Q: The target is 30S ribosomal protein S3 from Gammaproteobacteria, possibly just one domain of it: MDYLIIGVVSFSGLYFHWWIYRRIQLWVRRDLALSMAGDDPQKRAWMLECLQQATRQKIRKQQLESWLREQSAQWDAGVRR

The starting binder is a nanobody, numbered sequentially along its chain: EVQLVESGGGLVQPGGSLRLSCTASGMDGTIVGMGWYRQAPGNQRELAATIYTLYGTDYADSVKGRFTISRDKNTVYLQMNSLKPEDTAVYYCHLLIFGPSGSPLEYWGQGTQVTVSS

Here is the predicted structure of the unmutated complex.
Amino acid sequence: MDYLIIGVVSFSGLYFHWWIYRRIQLWVRRDLALSMAGDDPQKRAWMLECLQQATRQKIRKQQLESWLREQSAQWDAGVRR
Amino acid sequence: EVQLVESGGGLVQPGGSLRLSCTASGMDGTIVGMGWYRQAPGNQRELAATIYTLYGTDYADSVKGRFTISRDKNTVYLQMNSLKPEDTAVYYCHLLIFGPSGSPLEYWGQGTQVTVSS
């Protein structure tokens, strides 16, 4: 009985810390993408799509910012036409 | 080839309602957003409403509370209520996609006339 209670409490604590860490990392990545778009709603939507594509292409965390900056520049060159 | 098929325009009395629709086909990429821009005679084309897949909706201040945009897969709808004479314009469907090379691609419909007159 006591070992079951100790196991549940310990797992719940570890899972909660892991869950919070993941939430913070997701928010940081989203904020990074949106910081490049400023107040333009269309560019904000574009940058969020780029972030989703980065996940699909498994872009490494170390390269994520530079990759997103390239996408921001491509948007400015293409859509501004 | 990308095709945008617009419908729903016409003539209506002030206070009336219209519902515009636009269906996109032939895309090679992911839809980022769909929406409606309008151009009155003598003016520049301006945003009326747009709905984005990952971001939400964006409305011009002049139409907030009166227009409602929605999307079902490849079709976008604009419900226009409480229409005013100043809403008279040609309404263009706008499609923004994430292209296969990762580039933004925009497409425009042929335009549908909406006239609000007594």

Where do they meet?

A: On a mostly helical stretch of the target. The nanobody's V32, in CDR1, rests against target A45, W46 and E49. In CDR2, Y52, L54, Y55 and D58 cover the helix between target P41 and Q52. In CDR3, L96, F98 and P104 reach target residues including W46, Q53, W75 and V79. All structures and binding outcomes here are computed, not measured.

Q: Hypothetically, would G99S make the nanobody worse or better at binding?

A: Neither, by prediction. This CDR3 position makes no steady target contact as glycine or serine, so the added hydroxyl has no evident partner. The starting design remains the running best.

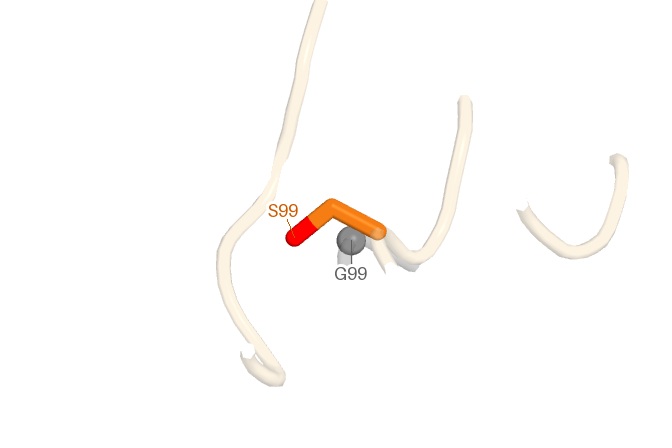
G99S, with the old side chain gray, the new one orange, and no target residue, otherwise shown in blue, near enough to draw. Each close-up shows one of several predicted models, with close polar atoms joined by dashes; the description keeps to bonds found in a majority of the models.

Q: Is T53N, in CDR2, bad news for binding?

A: No, the predicted news is neutral. Threonine has no steady contact, while asparagine hydrogen-bonds to target E49. An amide suits a carboxylate, but the bond brings no clear gain here, and the substitution is set aside.

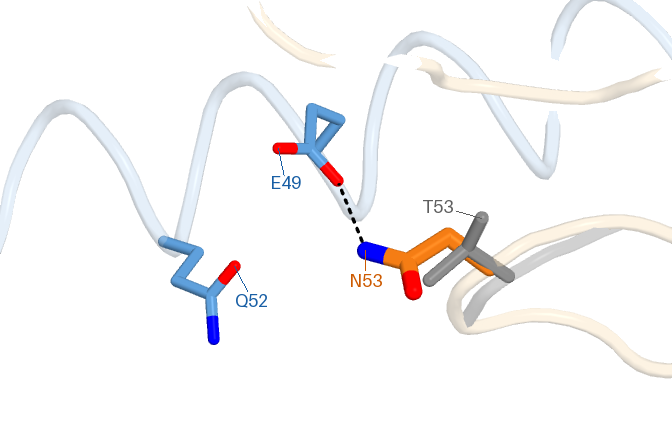
T53N with target E49 and Q52.

Q: What does S103I do to affinity?

A: It leaves predicted affinity about where it was. This CDR3 serine grazes target W46 and Q74, and isoleucine grazes only Q74. The larger hydrophobic group finds little to lie against, and serine stays.

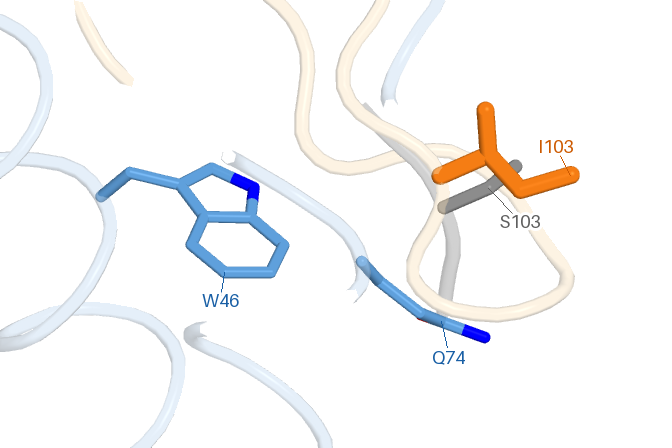
S103I with target W46 and Q74.

Q: What's V32R likely to do to binding?

A: Likely diminish it greatly. Valine fits against target A45, W46 and E49, whereas the arginine variant has no reliable predicted placement. The nearby glutamate might seem inviting, but a long, charged side chain probably cannot fit this snug spot in CDR1.

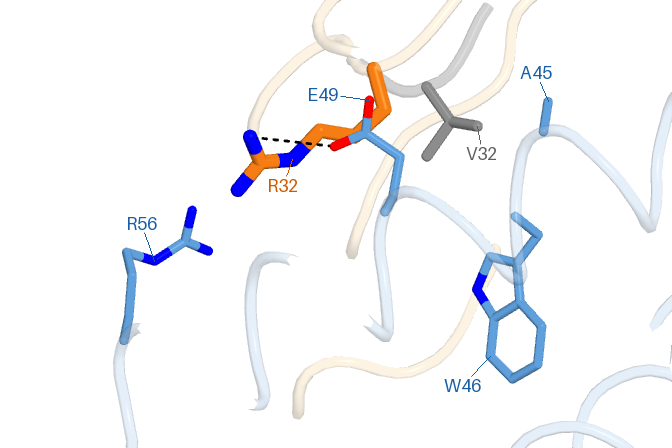
V32R with target A45, W46, E49 and R56.

Q: How does the variant with both F98R and L105A fare against the running best?

A: It fares better in the prediction and becomes the running best. In CDR3, F98 lies against target W46, E49, C50 and Q53. Arginine keeps W46 and Q53 and adds a hydrogen bond to target Q71, plausibly because it combines a long nonpolar stem with a polar tip. Position 105 has no steady contact before or after. Since the substitutions come together, neither can take sole credit.

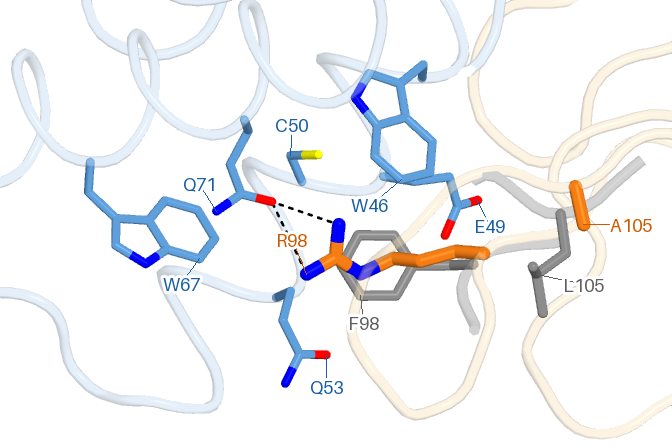
F98R and L105A with target W46, E49, C50, Q53, W67 and Q71.

Q: How would you describe the impact of V32N together with Y55D?

A: Most likely very negative. V32 gives up its nonpolar fit against target A45, W46 and E49. Y55 gives up a ring that spans target P41, R44, A45 and L48, along with a hydrogen bond to R44. No dependable binding arrangement emerges. Small polar groups probably cover these surfaces poorly, though the blame cannot be divided between them.

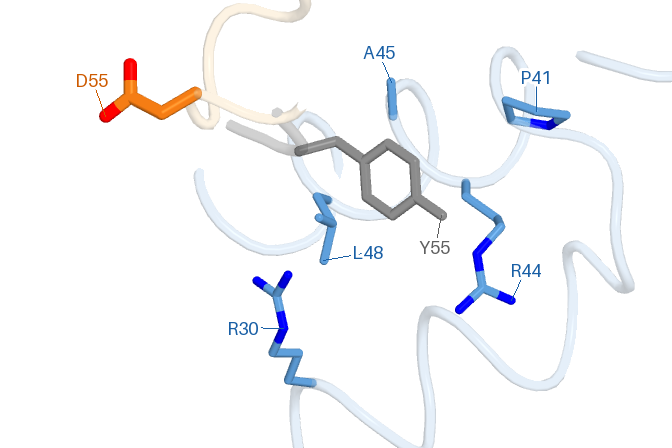
Y55D, laid onto the earlier design's pose, with target R30, P41, R44, A45 and L48.

Q: Would L54N make binding worse or better?

A: Neither, as modelled. This CDR2 leucine touches target L48, E49 and Q52. Asparagine keeps L48 and hydrogen-bonds to E49 and Q52, while the nanobody's T30 and R98 also pick up contacts with E49. Polar bonds seem to compensate for the lost hydrophobic surface without exceeding it. Leucine stays.

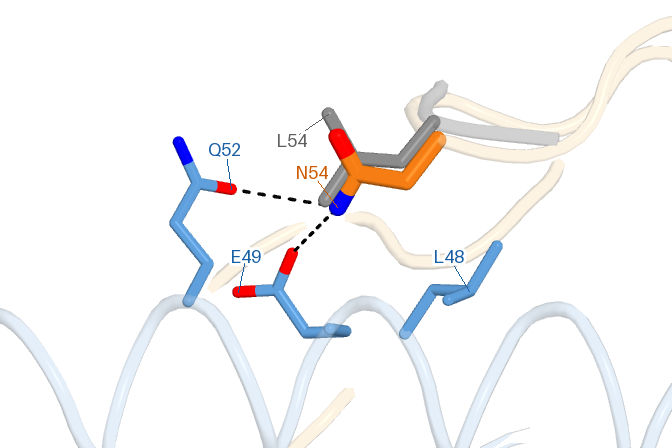
L54N with target L48, E49 and Q52.

Q: Is G102T bad news?

A: Yes, predicted binding suffers. The CDR3 glycine only brushes target W46, Q71 and Q74. Threonine gains a hydrogen bond to Q74, but the nanobody's R98 loses its bond to Q71. The branched side chain may shift the loop, trading a more useful interaction for a lesser one.

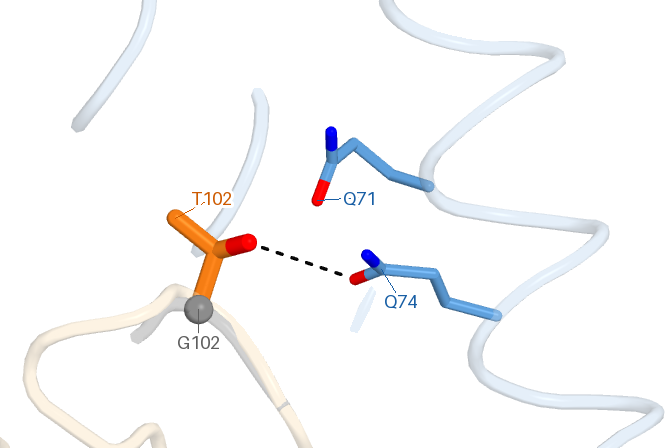
G102T with target Q71 and Q74.

Q: What does R98I do to affinity?

A: It reduces predicted affinity. Isoleucine touches target W46 and E49 but loses arginine's contact with Q53 and its hydrogen bond to Q71. Hydrophobic contact with the tryptophan apparently cannot replace that reach and polar tip.

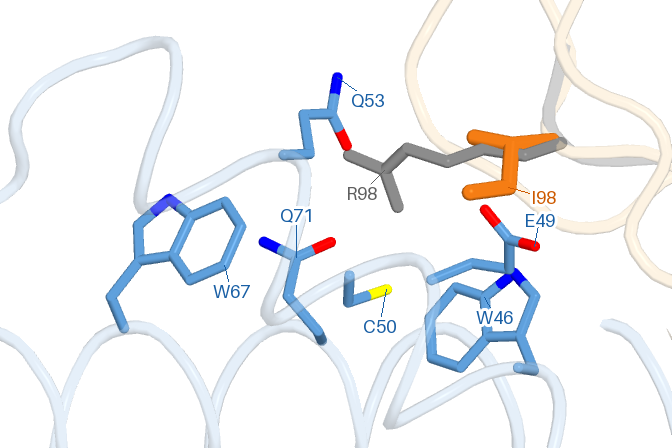
R98I with target W46, E49, C50, Q53, W67 and Q71.

Q: What's R98E likely to do?

A: Likely weaken binding sharply. Where arginine spans target W46, Q53 and Q71, glutamate leaves the complex without a trustworthy pose. It is shorter, cannot donate the same hydrogen bond, and would put negative charge near target E49, any of which could contribute.

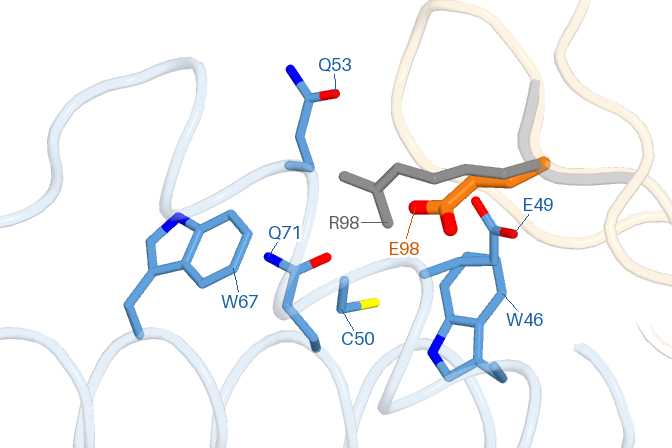
R98E, laid onto the earlier design's pose, with target W46, E49, C50, Q53, W67 and Q71.

Q: How does the P104S variant compare with the running best?

A: It fares far worse in the prediction. This CDR3 proline nestles against target W46, W75 and V79, and with serine the nanobody has no convincing placement. Proline probably supplies both a compact nonpolar ring for that hydrophobic patch and a constraint on the loop's shape. Serine offers neither.

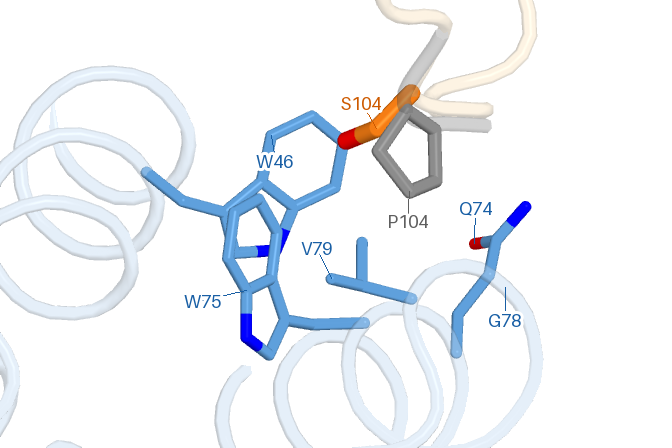
P104S, laid onto the earlier design's pose, with target W46, Q74, W75, G78 and V79.

Q: And the impact of Y52K?

A: Strongly negative, most likely. The CDR2 tyrosine covers target P41, Q42 and A45, while the lysine variant cannot be positioned with confidence. A flexible, charged chain is presumably a poor replacement for a flat ring against proline and alanine.

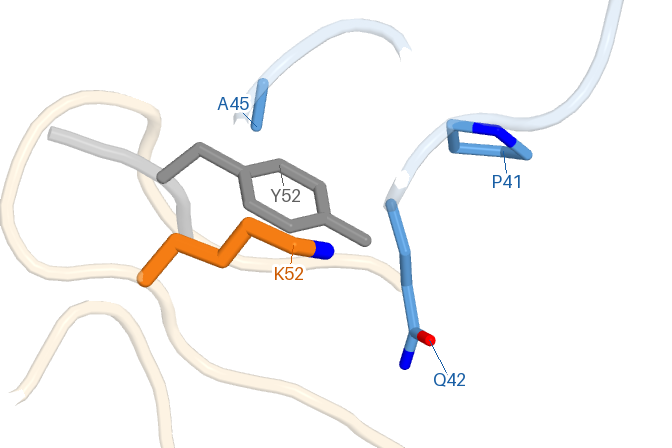
Y52K with target P41, Q42 and A45.

Q: Would G102H combined with P104M make binding worse or better?

A: Much worse, by prediction. The original glycine skims target W46, Q71 and Q74, and the proline sits against W46, W75 and V79. With both enlarged, no reliable pose remains. Crowding or a changed loop shape could explain it, but this pair does not show whether methionine alone would be tolerated.

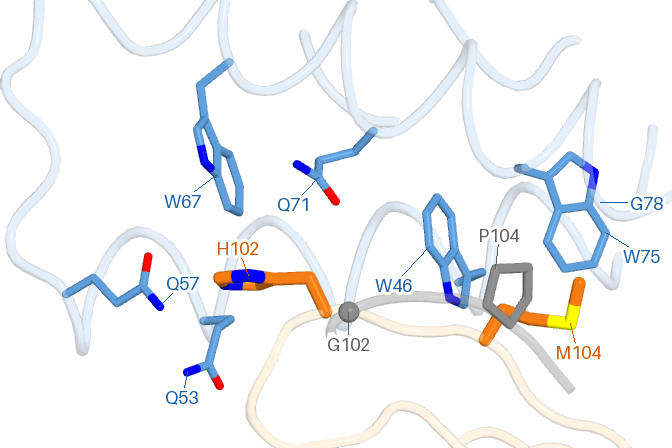
G102H and P104M with target residues including W46, Q71 and W75.

Q: Is T53N bad news now that the nanobody carries F98R and L105A?

A: No, good news: predicted binding rises, and this variant becomes the running best. Threonine just grazes target E49, and asparagine hydrogen-bonds to it. The same bond brought no clear gain in the starting design. The CDR3 changes may alter its value, but the contacts do not show how.

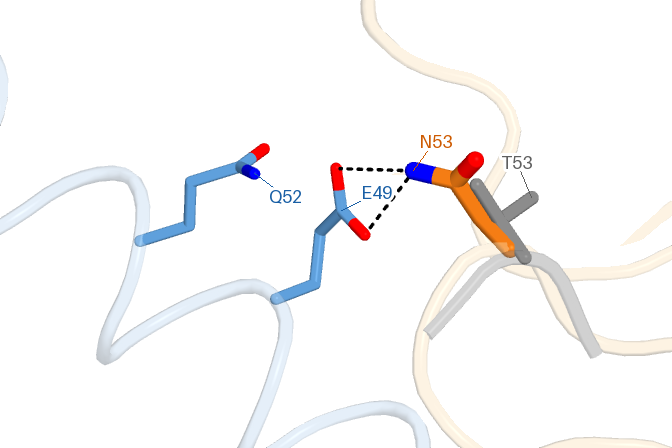
T53N with target E49 and Q52.

Q: What does R98Q do to affinity?

A: It lowers predicted affinity. Glutamine stays against target W46 and hydrogen-bonds to Q53, but the bond to Q71 disappears, probably because the side chain is too short. A new salt bridge between the nanobody's E106 and target R81 does not make up the difference.

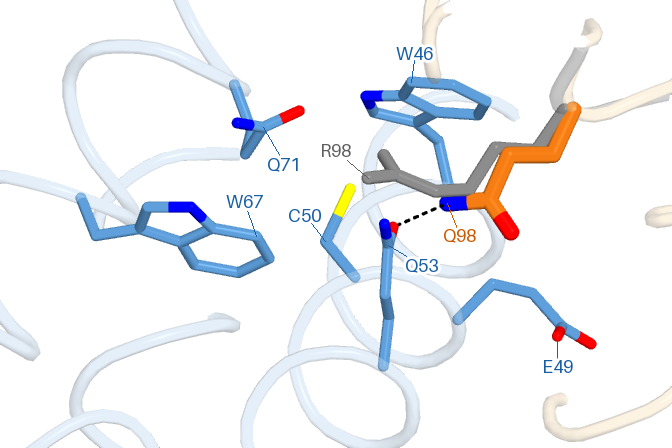
R98Q with target W46, E49, C50, Q53, W67 and Q71.

Q: What's L96G likely to do?

A: Likely diminish binding. This CDR3 leucine leans on target W75, and glycine makes no steady contact. The nanobody's P104 also loses target V79, although R98 gains C50. Leucine may therefore both cover the tryptophan and help hold the loop in position.

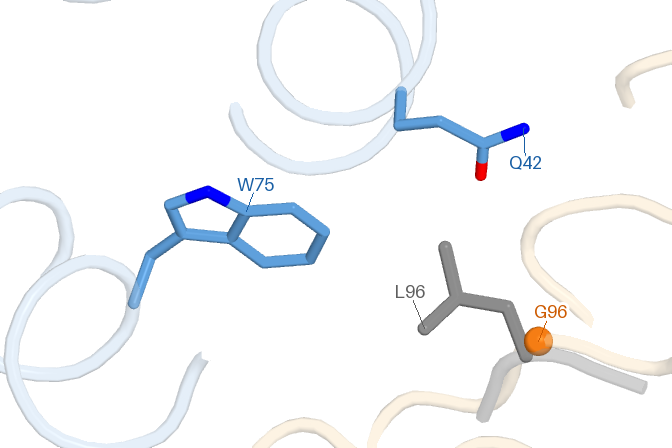
L96G with target Q42 and W75.

Q: How does the S101D variant fare?

A: Better, as computed, and it becomes the running best. The CDR3 serine hardly touches target Q74, and aspartate has no steady target contact. The gains appear farther along the loop: P104 forms a backbone-to-backbone hydrogen bond with target R80, A105 settles against R80, and E106 meets target V79. The effect seems indirect, perhaps through the loop's shape.

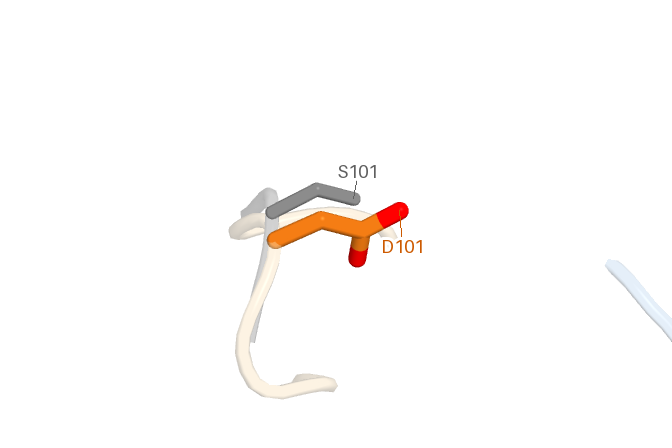
S101D, with no target residue near enough to draw.

Q: With S101D in place, what is the impact of R98Q?

A: Most likely negative, this time by a large margin. Glutamine again keeps target W46 and bonds to Q53 while giving up Q71. That supports the value of arginine's reach, though the contacts leave the larger penalty unexplained.

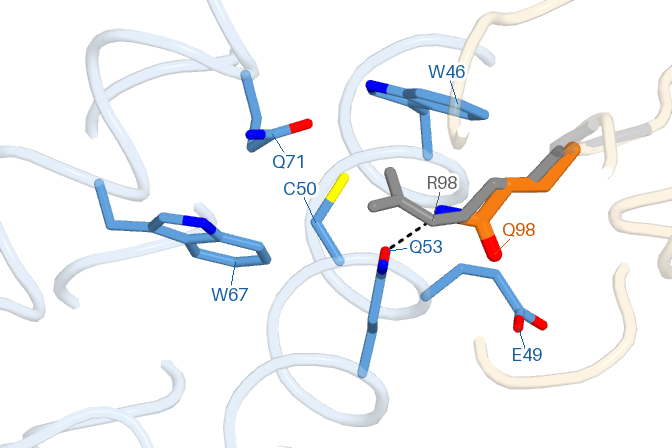
R98Q with target W46, E49, C50, Q53, W67 and Q71.

Q: Would G99S make the present running best worse or better?

A: Neither, according to the prediction. As before, neither glycine nor serine steadily touches the target here, and glycine is kept.

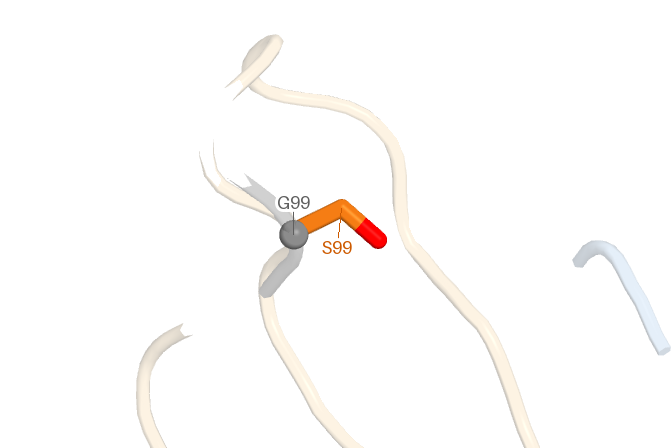
G99S, with no target residue near enough to draw.

Q: Which design is best overall?

A: The one carrying T53N, F98R, S101D and L105A: EVQLVESGGGLVQPGGSLRLSCTASGMDGTIVGMGWYRQAPGNQRELAATIYNLYGTDYADSVKGRFTISRDKNTVYLQMNSLKPEDTAVYYCHLLIRGPDGSPAEYWGQGTQVTVSS

It is predicted to bind far better than the start, with moderate confidence in the interface. Its modelled contacts also include a hydrogen bond from framework Y37 to target Q42, while the nanobody's E106 makes a backbone hydrogen bond with target R80 and a salt bridge with R81.

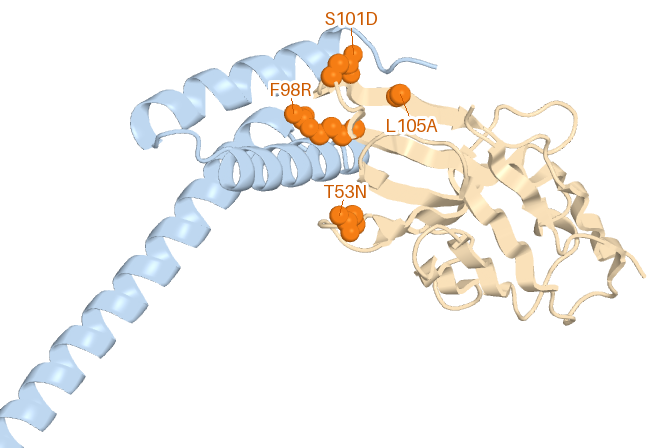
The final complex, with the target pale blue, the nanobody pale orange, and side chains that differ from the start as orange spheres.

Q: What does this target want from a binder?

A: The predictions favor close nonpolar coverage with well-placed polar bonds. On the target helix from P41 to E49, that means compact V32 and aromatic Y52, and probably Y55, whose replacement is seen only in a pair. Around target W46, W75 and V79, it means L96 and the ring of P104. Position 98 does best with arginine, which lies along target W46 and reaches Q71.

With R98 and A105 present, the predictions also favor N53 as a donor to target E49, and then D101, which accompanies new CDR3 contacts with target V79 and R80. Binder positions 54, 99 and 103 tolerate the substitutions tried, without gain.

They argue against long, charged side chains at binder positions 32 and 52, shorter or acidic ones at 98, stripping away L96 or P104, and probably added bulk at G102. An extra hydrogen bond is no guarantee of better predicted binding, especially when it costs an existing one.